# Mutating an antibody Fv against a DUF2750 domain-containing protein

The target is a DUF2750 domain-containing protein from Paenibacillaceae: MNKKEFEAVIKLPANVRYEYFIKKVADYEEVWGLYDNGWAVTSDPNGDLLLPFWPKKEFAEACAIEEWKNYNAESIDLSGFIEEFLPQLKKDGIKPSIFFNNDDSAVLEVNTLIEDIETEFEKY

The starting Fv, with VH and VL each numbered sequentially: VH: EVQLVQSGAEVKKPGASVKVSCKASGYIDDADVYHWVRQAPGQGLEWIGGIVALLDLEIYRRKFQGRVTMTADTSTSTVYMELSSLRSEDTAVYYCARAENNALRYWGQGTLVTVSS VL: DVQVTQSPSSLSASVGDRVTITCRSSQSVDPYSGINFLSWYLHKPGKAPQLLIYEISNRASGVPDRFSGSGSGTDFTLTISSLQPEDFATYYCMQTRGFRLTFGQGTKVEIK

Predicted structure:
Amino acid sequence: MNKKEFEAVIKLPANVRYEYFIKKVADYEEVWGLYDNGWAVTSDPNGDLLLPFWPKKEFAEACAIEEWKNYNAESIDLSGFIEEFLPQLKKDGIKPSIFFNNDDSAVLEVNTLIEDIETEFEKY
Amino acid sequence: EVQLVQSGAEVKKPGASVKVSCKASGYIDDADVYHWVRQAPGQGLEWIGGIVALLDLEIYRRKFQGRVTMTADTSTSTVYMELSSLRSEDTAVYYCARAENNALRYWGQGTLVTVSS
Amino acid sequence: DVQVTQSPSSLSASVGDRVTITCRSSQSVDPYSGINFLSWYLHKPGKAPQLLIYEISNRASGVPDRFSGSGSGTDFTLTISSLQPEDFATYYCMQTRGFRLTFGQGTKVEIK
Repeated sequence: MNKKEFEAVIKLPANVRYEYFIKKVADYEEVWGLYDNGWAVTSDPNGDLLLPFWPKKEFAEACAIEEWKNYNAESIDLSGFIEEFLPQLKKDGIKPSIFFNNDDSAVLEVNTLIEDIETEFEKY
Repeated sequence: EVQLVQSGAEVKKPGASVKVSCKASGYIDDADVYHWVRQAPGQGLEWIGGIVALLDLEIYRRKFQGRVTMTADTSTSTVYMELSSLRSEDTAVYYCARAENNALRYWGQGTLVTVSS
Repeated sequence: DVQVTQSPSSLSASVGDRVTITCRSSQSVDPYSGINFLSWYLHKPGKAPQLLIYEISNRASGVPDRFSGSGSGTDFTLTISSLQPEDFATYYCMQTRGFRLTFGQGTKVEIK
């Protein structure tokens, strides 16, 4: 991915980056997180726990700063993401945070995210 | 301030296609989001679809899927909507709009498309 | 699919009246979601729609103070505190869900 495309995507509003995430994840069949002896987790102002995910390695790496500077981008197979990872997040009361860009993200319920991914995947 | 200027009115026969243009007063940024909305006589506003110009990110309302194509040309700061297989119920004023703050902030003046035998 | 219903479909009011229009959505608007938003528009015959309120309660630039938006969850209200002659128009709420937009059916405000 060239630098101009990267810079354009990270400037998109969260709801548009969310749609980009859905399309790319369904196409490439992998999801990226930040890992250092456990997946990066944060909280919103209400204290709700969030786990961030990205559509590509480069976007995750761009957020490995400050508190996450020692984290590495790691991939998750799409099937494992939907069938195992996200159901466990739901049980743990952790919400997926989609495509954080060092400003904001899209935060959704697990079931909504799964449904949106499966709907997009049916187009392939 | 952004100004959106649309192409002029069109009269088409059923089965034809129409391509409406929407020229922005400045450059189209790769991150700019454009939507198309129409209003048929006596009806409310209806969303058709939207595009992020240079990212191959186009989303269409399901009812228009397969009949609509949205494109952009950054060299001319213009977005386009093409609607094919026109029917009489496609008679409407077609608006382009640019999103800001998760709402449709800037609107074109509208383009009347009339589909008649 | 998101469904958005406005009430009333039409109303008549006098200059100076307080007018309220309600918008109900089948899908909740969560302020922390990043994908669900609500906005209000004014549309006059022969003119382009005009944004009034974005993100539930924020007045767009150049919109008079008499317009205000409120609400949460699935229920939202546009209020015109003192109706003016130029406020004769049809008003629409719109819900954004991701990239997809859904308009309410509209509320026609007629001034007597």

All structures here are computed rather than measured, so read every effect on binding as a prediction.

## VL I35Y

Q: Suppose VL I35Y were present. Would the Fv be predicted to bind more poorly?

A: No, about as well as before. In CDR-L1, VL Ile35 rests against target Asn15, Tyr18, Ala106 and Leu108. Tyrosine keeps Tyr18 and Leu108, but exchanges the others for contact with target Thr112 and a hydrogen bond to Asp116. Gains and losses seem to cancel, and the starting Fv remains the baseline.

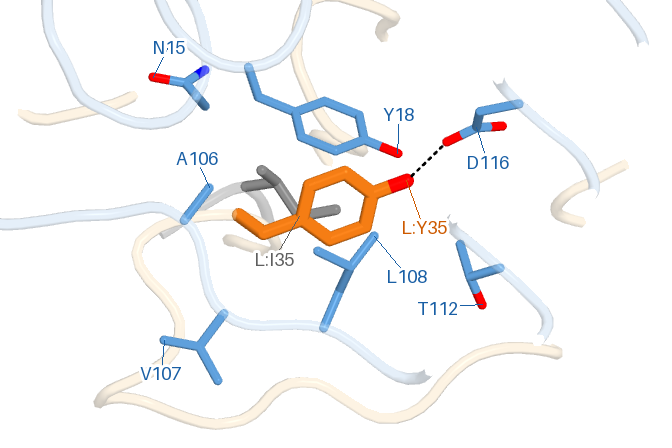
VL I35Y, with the old side chain gray, the new one orange and target residues including Asn15, Tyr18, Leu108 and Asp116 blue. These views use one predicted model apiece and draw its polar contacts as dashes; the text counts only contacts that most of the models share.

## VH A31S

Q: Is predicted binding worse or better with VH A31S?

A: Neither; it is essentially unchanged. VH Ala31 in CDR-H1 lies against target Lys11, whereas serine only grazes target Ala8 and Leu12. The added hydroxyl finds no hydrogen-bond partner on the target, and alanine stays.

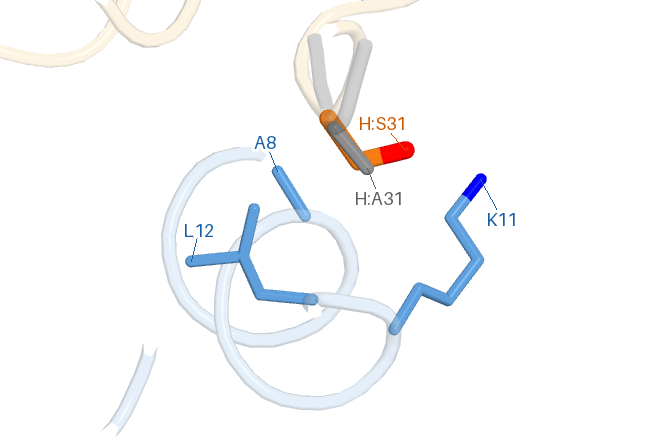
VH A31S with target Ala8, Lys11 and Leu12.

## VL T96V

Q: How is modelled binding affected by VL T96V?

A: Positively. This CDR-L3 position only brushes target Asn15 with either residue, but elsewhere VH Ile59 gains contact with target Glu19. Valine replaces threonine's hydroxyl with a methyl group, which may help indirectly by changing how the loop settles. The mutation joins the baseline.

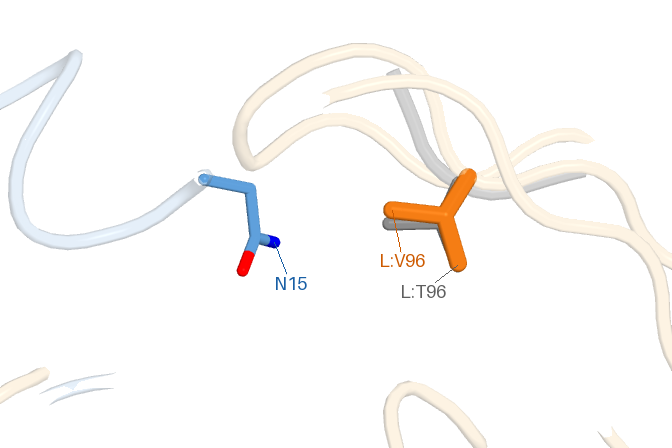
VL T96V with target Asn15.

## VL F99Y

Q: With VL F99Y, is predicted binding tightened or loosened?

A: Greatly loosened, by the look of it. VL Phe99 in CDR-L3 sits against target Val16 and Glu19. Tyrosine keeps both and adds a backbone hydrogen bond to Glu19, while VH Glu58 gains one to target Lys23. These contacts do not explain the loss, though the extra hydroxyl may be hard to accommodate. The baseline keeps phenylalanine.

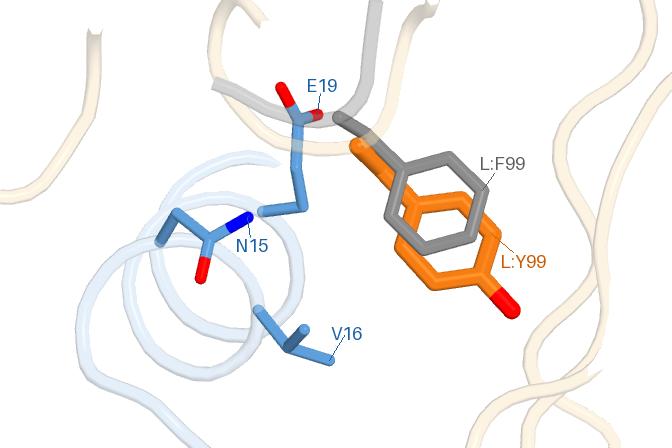
VL F99Y with target Asn15, Val16 and Glu19.

## VL G34E

Q: Does VL G34E do anything to computed binding at all?

A: Yes, it weakens it. VL Gly34 in CDR-L1 forms a backbone-to-backbone hydrogen bond with target Asn15. Glutamate preserves this and reaches target Ala14, Ser105 and Ala106, but brings its negative charge near target Asp104. Neighbouring VL Ser33 also loses its backbone bond with target Val107. Repulsion and a disturbed loop plausibly outweigh the added contact, so glycine stays.

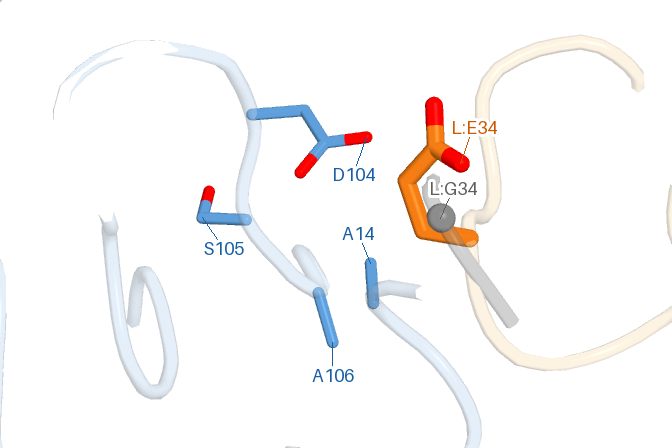
VL G34E with target Ala14, Asp104, Ser105 and Ala106.

## VL R97Y

Q: Can you determine whether predicted binding rises after VL R97Y?

A: It falls, and steeply. VL Arg97 in CDR-L3 forms a salt bridge with target Asp116, while the uncharged tyrosine finds no lasting contact. CDR-L1 suffers too: VL Ser33 and Gly34 lose their backbone bonds with target Val107 and Asn15, and VL Ile35 leaves Asn15.

VH Asn102 gains a hydrogen bond to target Asn15, and VL Tyr32 meets target Asn15 and Tyr18, but these do not compensate. The salt bridge may help hold the light chain in place. Arginine is retained.

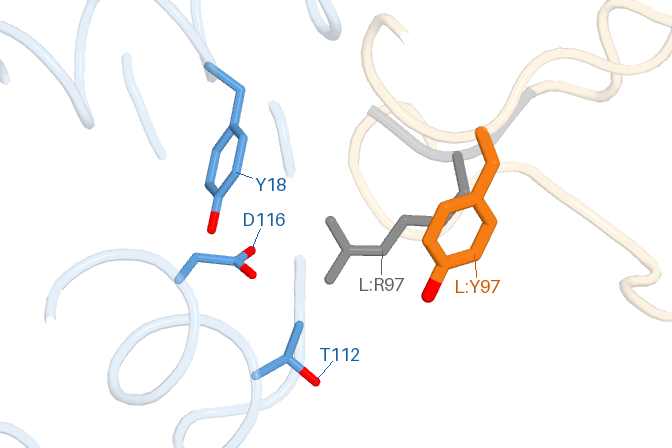
VL R97Y with target Tyr18, Thr112 and Asp116.

## VH L54G

Q: Suppose VH L54G were present. Would the Fv be expected to become a poorer binder?

A: No, a better one. Neither leucine nor glycine at this CDR-H2 position touches the target consistently, so the contacts offer no explanation. Glycine allows backbone angles that leucine disfavors, and might let the loop sit more comfortably. The baseline now carries VH L54G alongside VL T96V.

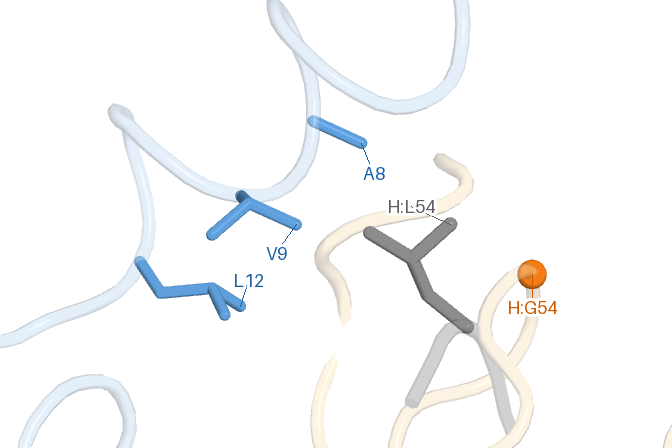
VH L54G with target Ala8, Val9 and Leu12.

## VH A31S on the current baseline

Q: Is modelled binding worse or better with VH A31S in this setting?

A: Neither; again it hardly changes. VH Ala31 now contacts target Ala8 as well as Lys11, and serine does the same. Either small side chain appears to fit, and the mutation is not carried forward.

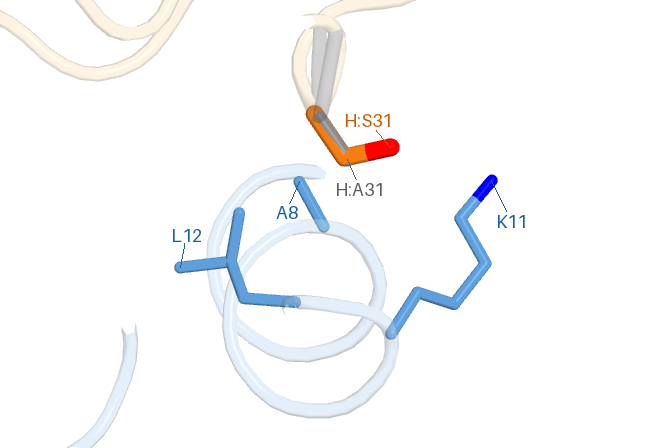
VH A31S with target Ala8, Lys11 and Leu12.

## VL F99M

Q: How is predicted binding affected by VL F99M?

A: Positively. Methionine keeps phenylalanine's contacts with target Val16 and Glu19 and adds a backbone hydrogen bond to Glu19. The tyrosine design has that bond too and fares badly, so the bond alone cannot account for the gain. More likely, a flexible, nonpolar chain fits this helix surface better than a rigid ring. VL F99M enters the baseline.

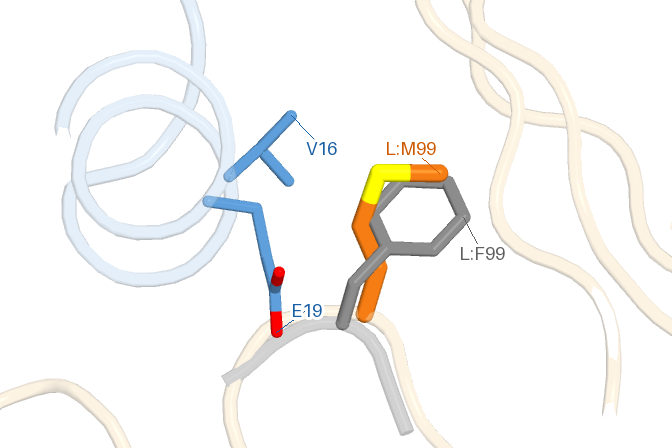
VL F99M with target Val16 and Glu19.

## VL Y32S

Q: With VL Y32S, is computed binding tightened or loosened?

A: Seemingly neither. VL Tyr32 in CDR-L1 only skims target Asn46 and Val107, and serine makes no persistent contact. The ring apparently contributes little here, so removing it costs little. The baseline is unchanged.

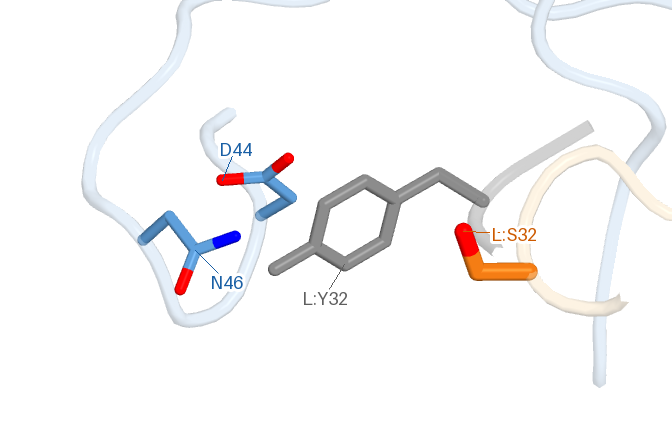
VL Y32S with target Asp44 and Asn46.

## VL Y32E

Q: Does VL Y32E do anything to predicted binding?

A: Not really, it's neutral. Glutamate keeps tyrosine's faint contact with target Val107 but not with Asn46, and VH Ala31 picks up target Ala8. With aromatic, small polar and acidic residues faring alike, VL position 32 looks peripheral. Tyrosine stays.

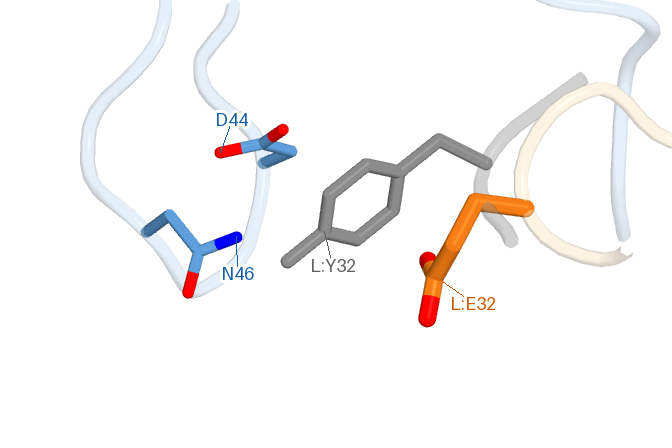
VL Y32E with target Asp44 and Asn46.

## VL R100P

Q: Does expected binding rise after VL R100P?

A: No, it falls sharply. VL Arg100 in CDR-L3 lies near target Lys123, another positive charge. Proline removes that pairing and has no stable target contact, but the Fv shifts on the target. VH Leu55 leaves target Leu12, VH Ile59 leaves target Lys23, and VL Ser33 loses its backbone bond with target Val107, although VH Ala31 gains target Ala8. Proline's constrained backbone probably reshapes the loop, outweighing any relief from repulsion. The mutation is dropped.

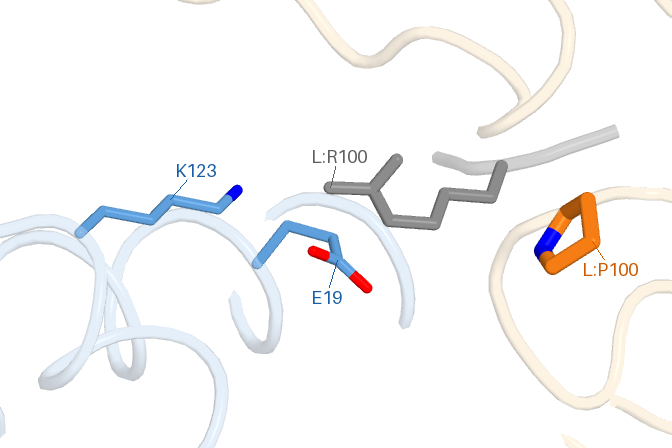
VL R100P with target Glu19 and Lys123.

## VL G98L

Q: Suppose VL G98L were present. Would the Fv be predicted to become a poorer binder?

A: Yes, a much poorer one. VL Gly98 in CDR-L3 makes a backbone hydrogen bond to target Asn15. Leucine keeps it and adds contact with target Tyr18 and Glu19. Meanwhile, VH Leu55 reaches target Glu5 and VL Ile35 loses target Asn15. The contacts alone hardly explain so large a drop, but the loop may need glycine's small size or backbone freedom. Glycine stays.

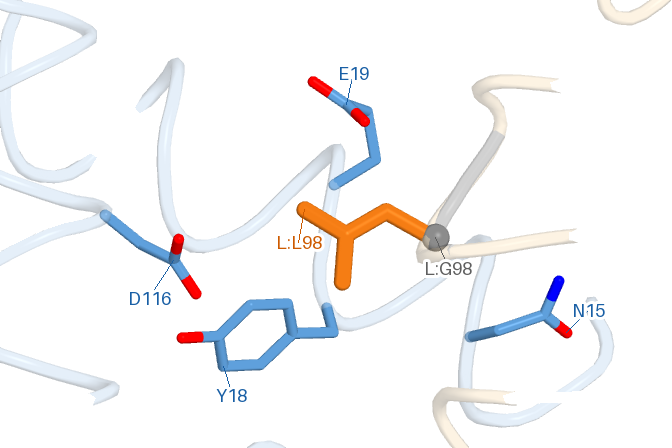
VL G98L with target Asn15, Tyr18, Glu19 and Asp116.

## VH L57M

Q: Is predicted binding worse or better with VH L57M?

A: Neither; it is about the same. VH Leu57 in CDR-H2 leans on target Tyr20 and Lys23, whereas methionine meets Glu19 and Tyr20. VH Leu55 gains target Glu5, and VL Met99 loses its backbone bond to target Glu19. This looks like an even trade, and the baseline keeps leucine.

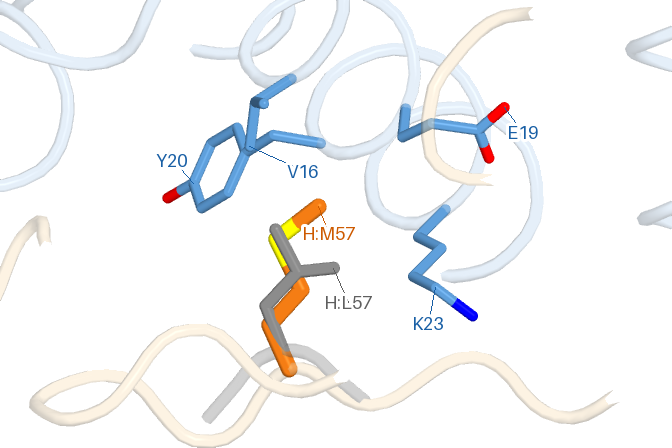
VH L57M with target Val16, Glu19, Tyr20 and Lys23.

## VH L54G, VL T96V and VL F99M together

The best design carries these three mutations and is predicted to bind far better than the starting Fv, with a confidently modelled interface.

Its sequence is: VH: EVQLVQSGAEVKKPGASVKVSCKASGYIDDADVYHWVRQAPGQGLEWIGGIVAGLDLEIYRRKFQGRVTMTADTSTSTVYMELSSLRSEDTAVYYCARAENNALRYWGQGTLVTVSS VL: DVQVTQSPSSLSASVGDRVTITCRSSQSVDPYSGINFLSWYLHKPGKAPQLLIYEISNRASGVPDRFSGSGSGTDFTLTISSLQPEDFATYYCMQVRGMRLTFGQGTKVEIK

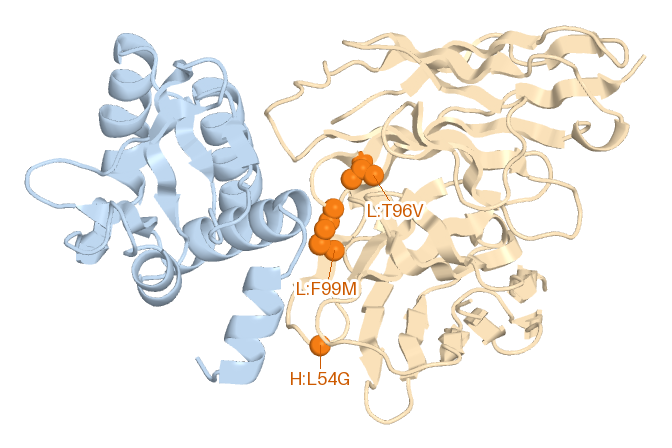
The whole final complex, with the target pale blue, the binder pale orange and the side chains that differ from the start as orange spheres.

## What this target wants from a binder

The predictions favor a light chain gathered around target Asn15. VL Gly34 and Gly98 make backbone hydrogen bonds to it, while the hydrophobic VL Ile35 and Phe37 lie against it. They also favor a positive side chain at VL position 97 to pair with target Asp116, and an intact backbone bond between VL Ser33 and target Val107. At VL position 99, facing target Val16 and Glu19, flexible methionine is preferred to either ring tried.

The heavy chain supplies mostly nonpolar contact. VH Val33 meets target Val16, VH Val52 and Leu55 together cover target Ala8, Val9 and Leu12, and VH Leu57 and Ile59 cover target Tyr20 and Lys23. VH Asp29 adds a salt bridge with target Lys11. Valine at VL position 96 and glycine at VH position 54 are favored despite little or no direct contact. VH positions 31 and 57 and VL positions 32 and 35 tolerate the alternatives tried.

The predictions argue against glutamate at VL position 34, near target Asp104, and against tyrosine at VL 97 or 99, leucine at VL 98 and proline at VL 100. Several of these add contacts yet weaken modelled binding, which suggests that preserving the fit of CDR-L1 and CDR-L3 matters more than touching more of the target.